# Side-chain edits in a nanobody against a Chitinophagaceae cAMP-binding domain

The target is a cAMP-binding domain protein from Chitinophagaceae, of the kind found in CRP and the regulatory subunits of cAMP-dependent protein kinases.

Target sequence: MVDYELLIASGAVVRTFAKGAFIVKEGSIAKFFFQVVSGEVKMVNTGENGQEFIQGIFTAGQSFAEPPMFLQMKYPASAVAITDCEVVVLEKSRFIELLRANFDVQLQLVETLSQRLYFKSVMAREISLYDAGHRIITLIDFLKERDGFLKEVLYPVTLTRQQIADLTGLRVETVIRAIRFLADKELVQKGRKIYR

Starting nanobody (VHH, 121 residues): QLQLVESGGGLVQAGGSMRLSCAASGTLSIHIMGWHRQAPGKQRELVARILEEVANYDDSVKGRFTISRDNTKNTVYLQMNSLKVEDTAVYYCAARVSFISRGSVTRTDYWGQGTQVTVSS

A model of the two together, with the target as the first chain:
Amino acid sequence: MVDYELLIASGAVVRTFAKGAFIVKEGSIAKFFFQVVSGEVKMVNTGENGQEFIQGIFTAGQSFAEPPMFLQMKYPASAVAITDCEVVVLEKSRFIELLRANFDVQLQLVETLSQRLYFKSVMAREISLYDAGHRIITLIDFLKERDGFLKEVLYPVTLTRQQIADLTGLRVETVIRAIRFLADKELVQKGRKIYR
Amino acid sequence: QLQLVESGGGLVQAGGSMRLSCAASGTLSIHIMGWHRQAPGKQRELVARILEEVANYDDSVKGRFTISRDNTKNTVYLQMNSLKVEDTAVYYCAARVSFISRGSVTRTDYWGQGTQVTVSS
Repeated sequence: MVDYELLIASGAVVRTFAKGAFIVKEGSIAKFFFQVVSGEVKMVNTGENGQEFIQGIFTAGQSFAEPPMFLQMKYPASAVAITDCEVVVLEKSRFIELLRANFDVQLQLVETLSQRLYFKSVMAREISLYDAGHRIITLIDFLKERDGFLKEVLYPVTLTRQQIADLTGLRVETVIRAIRFLADKELVQKGRKIYR
Repeated sequence: QLQLVESGGGLVQAGGSMRLSCAASGTLSIHIMGWHRQAPGKQRELVARILEEVANYDDSVKGRFTISRDNTKNTVYLQMNSLKVEDTAVYYCAARVSFISRGSVTRTDYWGQGTQVTVSS
């Protein structure tokens, strides 16, 4: 994520998109950097029968669709406004100049992309090898370690059941049942809050 | 965009106390707040962080420093007691924002400009 004022100073413009509007279309040439100012954006493929495969959802402060821009490729999915959105847009060549002039921004972008890749790798292994309970505990332990909390400290799990489902590839009903089973075992439950 | 403003630094005698404050402004939801410090010629190091009501401290400050957070004001505090000359540093407020979407979780850290704390003997 890049500082809004720095983007504007580099020549970015803010564009508005109504709910349902396409921000980018699958198959078009990637020429711009995008970051959400307000609202929600989905990256989506639409199948032959109109079913959607949502690859990601992005909110204020998040950039999206930058990998094909760096790779000089076409968008592999469309970006569609879920709500009325404001999106900051910066032309590729100006964004590269911004990165060249701002090493801290380069490092933050590399860290963001690296975090996404590393998490997908961890979850891909967990999905193929382990059941729902193990996936949930692995996710929580991964986040606890990354947040710098020691093993002996109870870590508050701030993820909603739906967020856990989205991150583990489980249905939310499965997550709810698994958490109930894990209570008093590998999780500590105090009211509606859970700890690891 | 998130901005962090520290206050409360200054000069204090060894054995004394000082309270730092950091107010966050902006539209982003903050996951973790905390304090880091950088002494002259050294790397920036963690002092304390807080997630919800749970705090985590560097061993060098345990029992002397207390971090607290007011979620309604997005403000974090560091109460520093029994200060030592070794605690002399620039103290930076930090906020970690969590971005969660389908199949993706990332963390982005935001930093204040820092406030000087000087402990004299």

The site spans target helices bearing Q115, F119, R146, D147 and L167, loop residues including F149 and P156, and strand residues including I57, Q62 and K193. Numbering runs sequentially along each chain and follows no antibody scheme.

All structures and shifts in binding come from computation, not experiment. Each design is made from, and compared with, the incumbent, the best design so far.

## Design 1: R107Y

R107Y, in CDR3, is predicted to boost binding and becomes the incumbent. The arginine forms a salt bridge with target D147 but lies near the positive target R146. Tyrosine keeps the backbone hydrogen bond to target Q115 and rests against both Q115 and R146. This packing, perhaps with relief of repulsion, appears to outweigh the lost salt bridge.

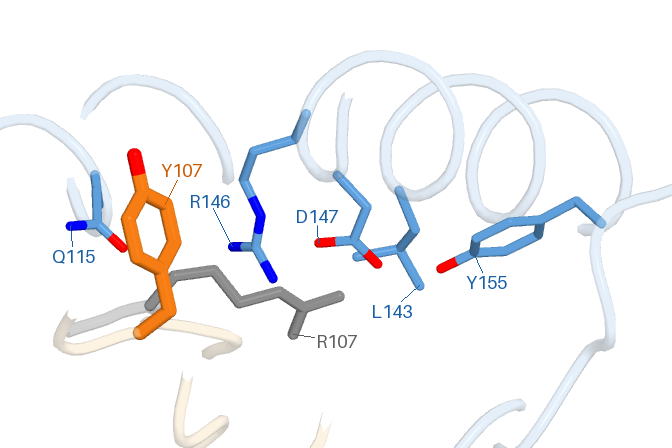
R107Y near target Q115, R146 and D147, with the old side chain gray, the new one orange and target residues blue. The close-ups each come from a single predicted structure, whose polar contacts are dashed; the text goes by what most predictions agree on, which may be fewer bonds.

## Design 2: F99W/G103R

The CDR3 pair F99W/G103R leaves predicted binding about level and is not kept. Tryptophan extends the contact with target Q62 to G61. Arginine only grazes the target, and the glycine's backbone hydrogen bond to target D166 disappears. The effects may be small or may cancel.

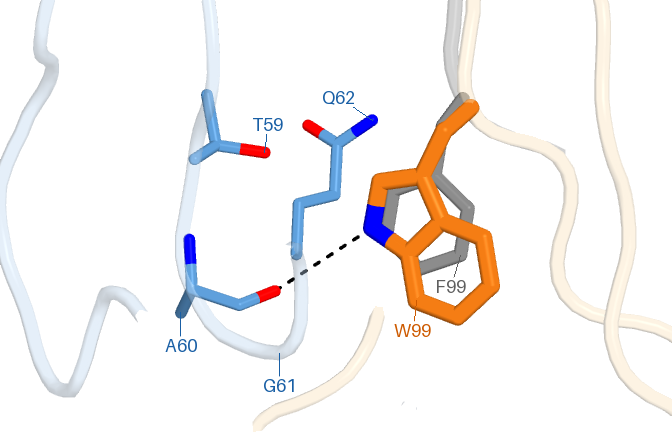
F99W beside target A60, G61 and Q62.

## Design 3: F99I

F99I makes little difference to predicted binding, so the incumbent stays. Isoleucine meets target Q62 as phenylalanine does, suggesting that this contact needs no aromatic ring.

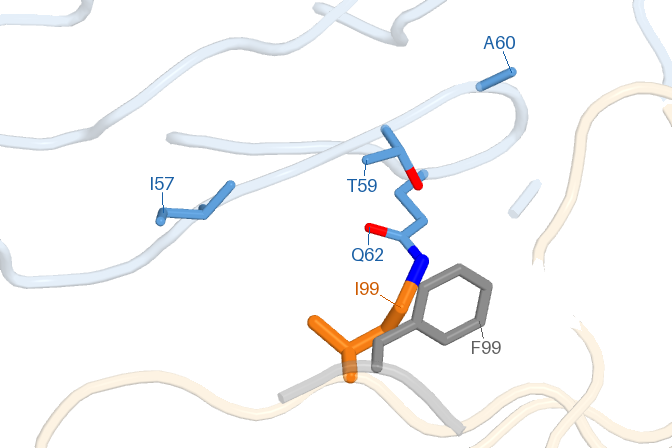
F99I beside target I57, A60 and Q62.

## Design 4: E53F

E53F, in CDR2, is predicted to diminish binding sharply and is dropped. Glutamate forms a salt bridge with target K193 and a hydrogen bond with target Y195, neither of which phenylalanine can supply. Their loss is the likely cause, although the variant cannot be placed reliably on the target.

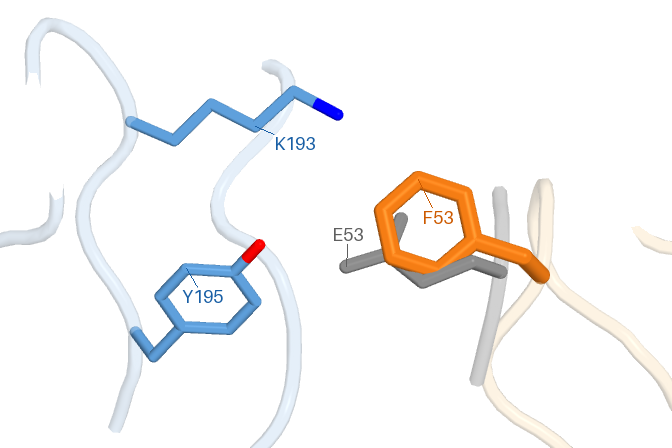
E53F laid onto the earlier design's pose, with target K193 and Y195.

## Design 5: L51V/T106H

Together, L51V/T106H diminish predicted binding, and the incumbent stands. In CDR2, valine retains target F149 and P156 but no longer reaches Y155. In CDR3, histidine replaces threonine's contact with target Q115 by glancing ones. Binder I100 also leaves target L159, and binder G103 loses its bond to target D166. This design alone cannot apportion the loss.

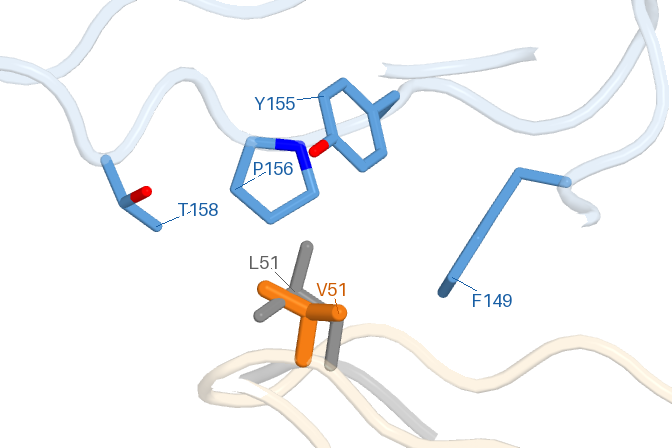
L51V among target F149, Y155 and P156.

## Design 6: Y107F

With Y107F, predicted binding is essentially unchanged, and tyrosine is retained. Phenylalanine makes the same contacts with target Q115 and R146, so the ring seems to matter more than the hydroxyl.

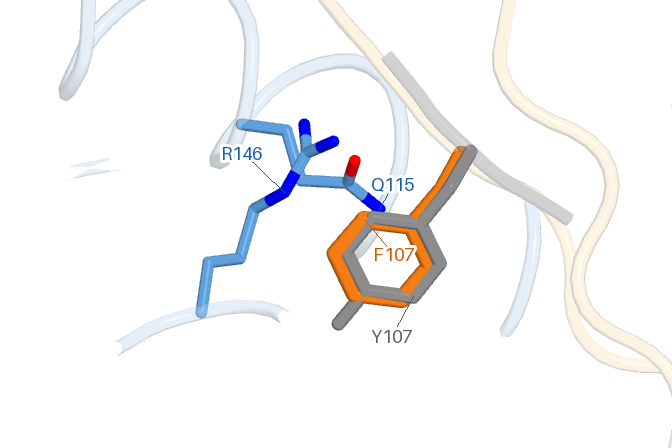
Y107F beside target Q115 and R146.

## Design 7: R96K/F99L

R96K/F99L, both in CDR3, is predicted to diminish binding and is set aside. Arginine bonds to the backbone of target R146 and pairs with target D147, whereas the shorter lysine scarcely reaches D147. Leucine contacts target I57 in place of Q62, and binder T106 and Y107 lose packing against target Q115. Since binder position 99 tolerates isoleucine, R96K is the likelier cause.

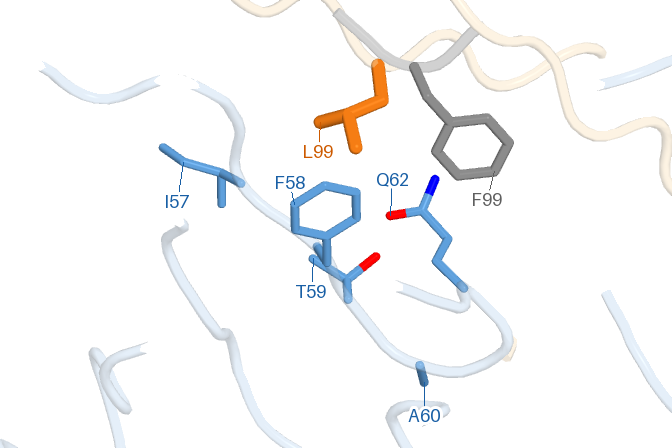
F99L near target I57, F58 and Q62.

## Design 8: L51V/V105F

A boost in binding is predicted for L51V/V105F, and both edits enter the incumbent. At CDR3 position 105, phenylalanine keeps target F119 and L143 and exchanges L167 for F142, plausibly filling this hydrophobic patch better than valine. Binder V51 again gives up target Y155.

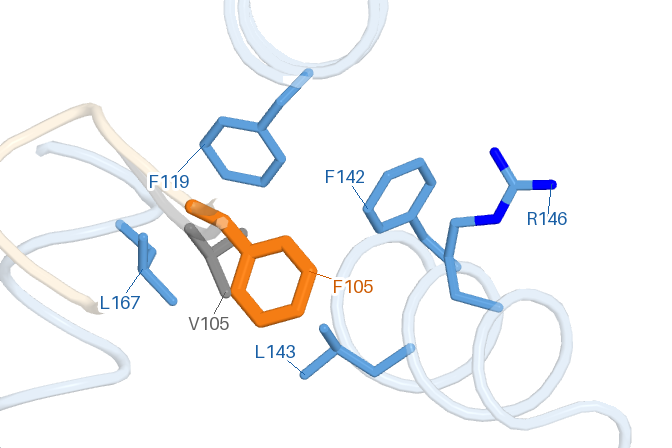
V105F among target F119, F142, L143 and L167.

## Design 9: Y107R

The reversion Y107R greatly diminishes predicted binding and is not adopted. Arginine regains the salt bridge with target D147, but both it and binder T106 lack the incumbent's packing against target Q115. As in design 1, a ring appears more useful here than a charge pair.

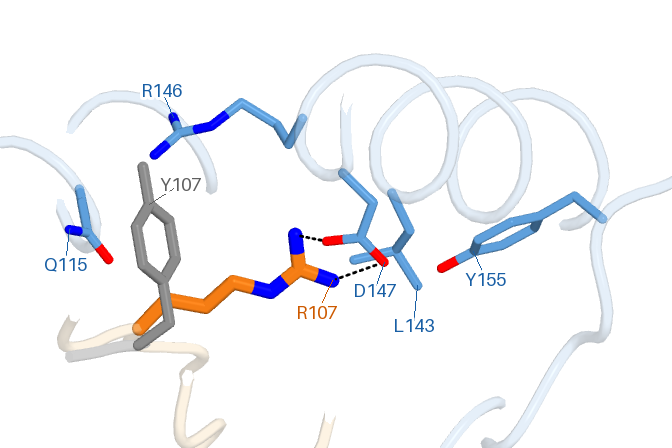
Y107R near target Q115, R146 and D147.

## Design 10: V51L

V51L has no appreciable effect on predicted binding, and valine stays. Leucine adds contacts with target Y155 and T158, and binder R102 gains a salt bridge with target D166, without evident benefit. This points to V105F as the source of the gain in design 8 and, less directly, to T106H for the loss in design 5.

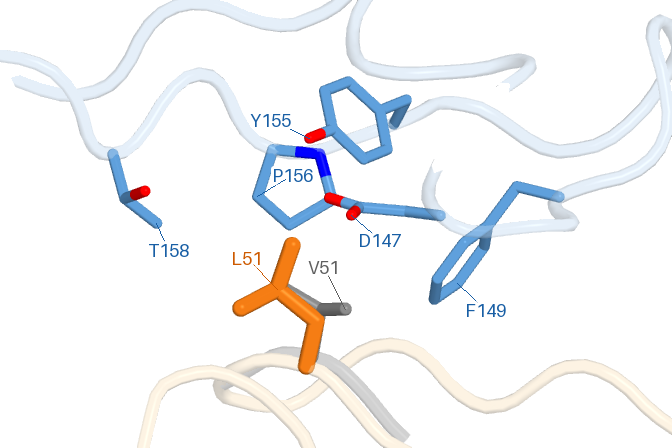
V51L among target F149, Y155, P156 and T158.

## Design 11: N56A/R102L

Binding is predicted to diminish with N56A/R102L, so neither edit is kept. In CDR2, alanine still touches target F149 but cannot form asparagine's hydrogen bond to the backbone of target G148. In CDR3, leucine replaces a loosely engaged arginine, settling against target Q55 and F58 with a backbone hydrogen bond to K120. Meanwhile binder S101, G103 and F105 lose contacts with target I57, D166 and F142, respectively.

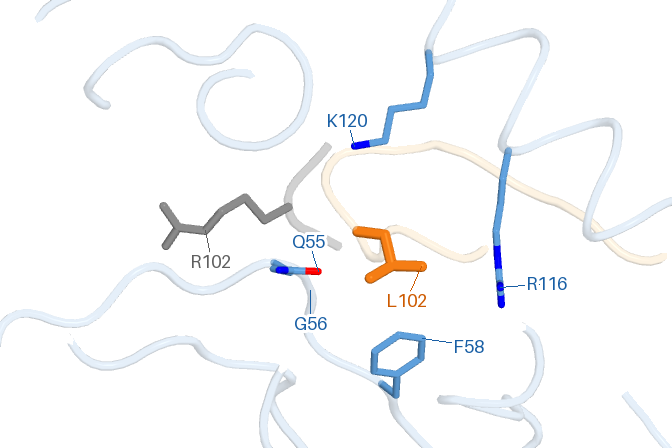
R102L near target Q55, F58 and K120, with the old binder laid onto the new pose.

## Design 12: I100Y/R102L

I100Y/R102L roughly matches the incumbent in predicted binding and does not replace it. Tyrosine, in CDR3, keeps target L167 and trades Q163 for L159. Leucine sits much as in design 11, also touching target R116, and the bond to target D166 is again lost. The comparison casts suspicion on N56A, though I100Y could be offsetting a cost of R102L.

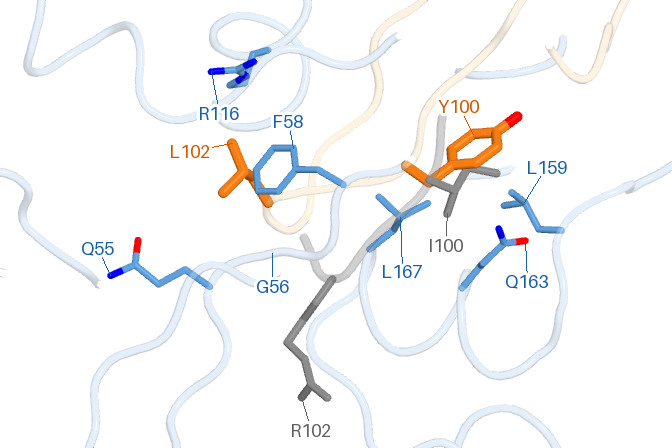
I100Y/R102L with target Q55, F58, L159 and L167.

## Design 13: N56T/T106Y

Predicted binding holds steady under N56T/T106Y, and the incumbent remains. Threonine preserves the contact with target F149 but loses the bond to G148. Tyrosine adds target T112 to the contacts with Q115 and R116. Either that bond is dispensable or the broader packing compensates.

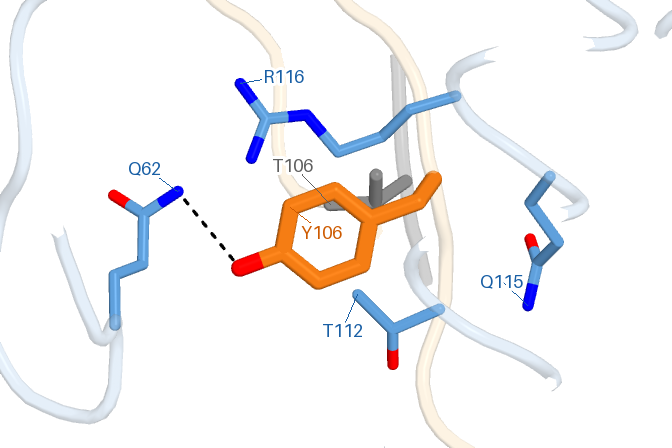
T106Y beside target T112, Q115 and R116.

## Design 14: S101V/Y107T

S101V/Y107T is predicted to diminish binding severely and is discarded. Valine, in CDR3, touches target I57 as serine does. Threonine hydrogen-bonds to target Q115 and R146 but lacks the ring's packing against Q115. Loss of the ring fits the other results at binder position 107, although S101V may contribute.

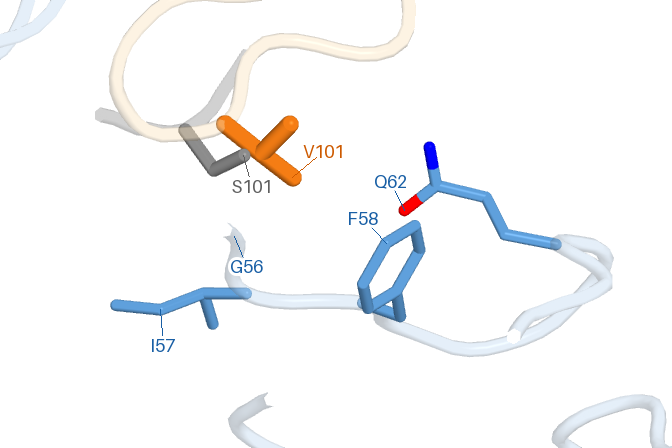
S101V near target G56, I57 and F58.

## Design 15: S104D

S104D, in CDR3, is predicted to be about neutral and is not carried forward. Serine hardly engages the target, while aspartate forms a salt bridge with target R116. The added contact does not explain the flat result; the cost of desolvating the charges may offset it.

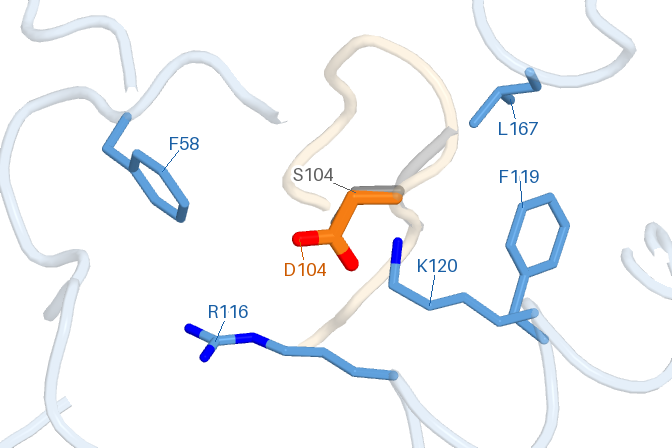
S104D near target R116, F119 and K120.

## Design 16: S98N/F105L

S98N/F105L is predicted to boost binding, giving a new incumbent. At CDR3 position 98, where serine has no stable partner, asparagine hydrogen-bonds to target R146. Leucine keeps target F119, F142 and L143 and recovers L167, perhaps because a flexible side chain follows the patch more closely. Binder H31 also gains a hydrogen bond to target Y155. Neither edit can be credited alone.

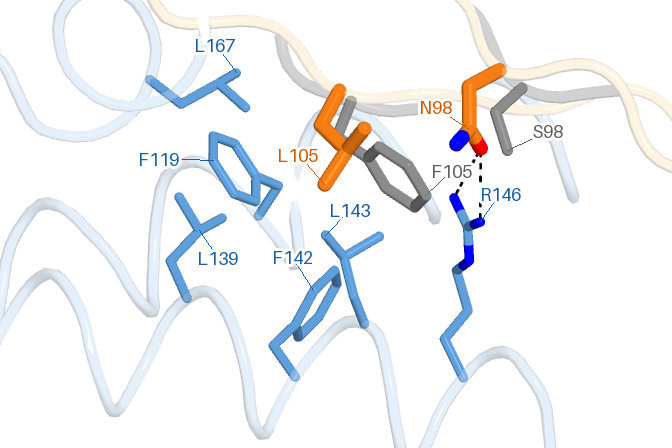
S98N/F105L with target F119, F142, L143, R146 and L167.

## Design 17: R96N

R96N diminishes predicted binding, so arginine stays. Asparagine hydrogen-bonds to target R146 and removes the nearby like charge, but forfeits the salt bridge with target D147. Binder L105 also loses target L167. As design 7 suggests, the salt bridge seems worth the repulsion at this position.

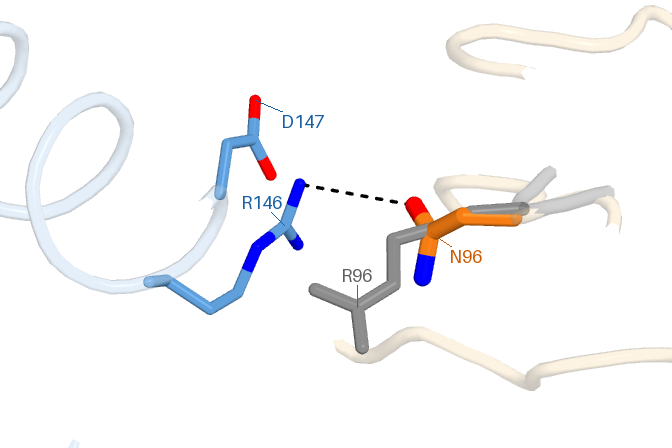
R96N beside target R146 and D147.

## The final design: L51V/S98N/V105L/R107Y

Design 16 is the best overall. It is predicted to bind far better than the start, and its interface is modelled with confidence.

Final sequence: QLQLVESGGGLVQAGGSMRLSCAASGTLSIHIMGWHRQAPGKQRELVARIVEEVANYDDSVKGRFTISRDNTKNTVYLQMNSLKVEDTAVYYCAARVNFISRGSLTYTDYWGQGTQVTVSS

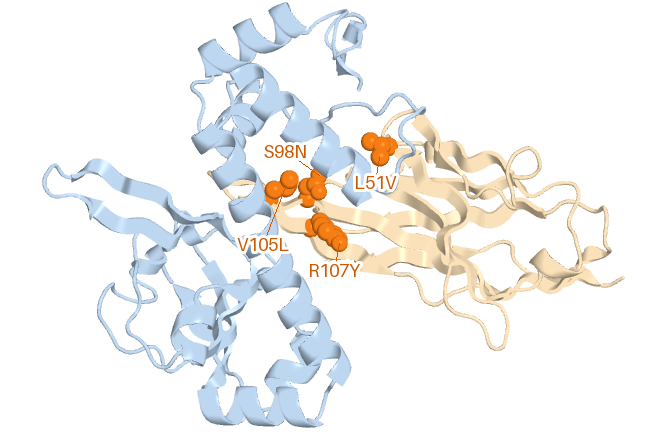
The final complex, with the target pale blue, the binder pale orange and side chains that differ from the start as orange spheres.

## What the target wants from a binder

In CDR3, the predictions favor tyrosine or phenylalanine at position 107, lying against target Q115 and R146. Position 105 does best with a hydrophobic side chain larger than valine, facing target F119, F142 and L143; leucine, accompanied by binder N98, is the best combination tried. Charged anchors also appear important: binder R96 for target D147, and binder E53 for target K193 and Y195.

Binder position 51 accepts valine or leucine, position 99 accepts phenylalanine or isoleucine, and an added salt bridge from position 104 brings no predicted gain. The predictions argue against arginine at 107, phenylalanine at 53 and asparagine at 96. Y107T, R96K, T106H and N56A also look unfavorable, though each appears only alongside another edit.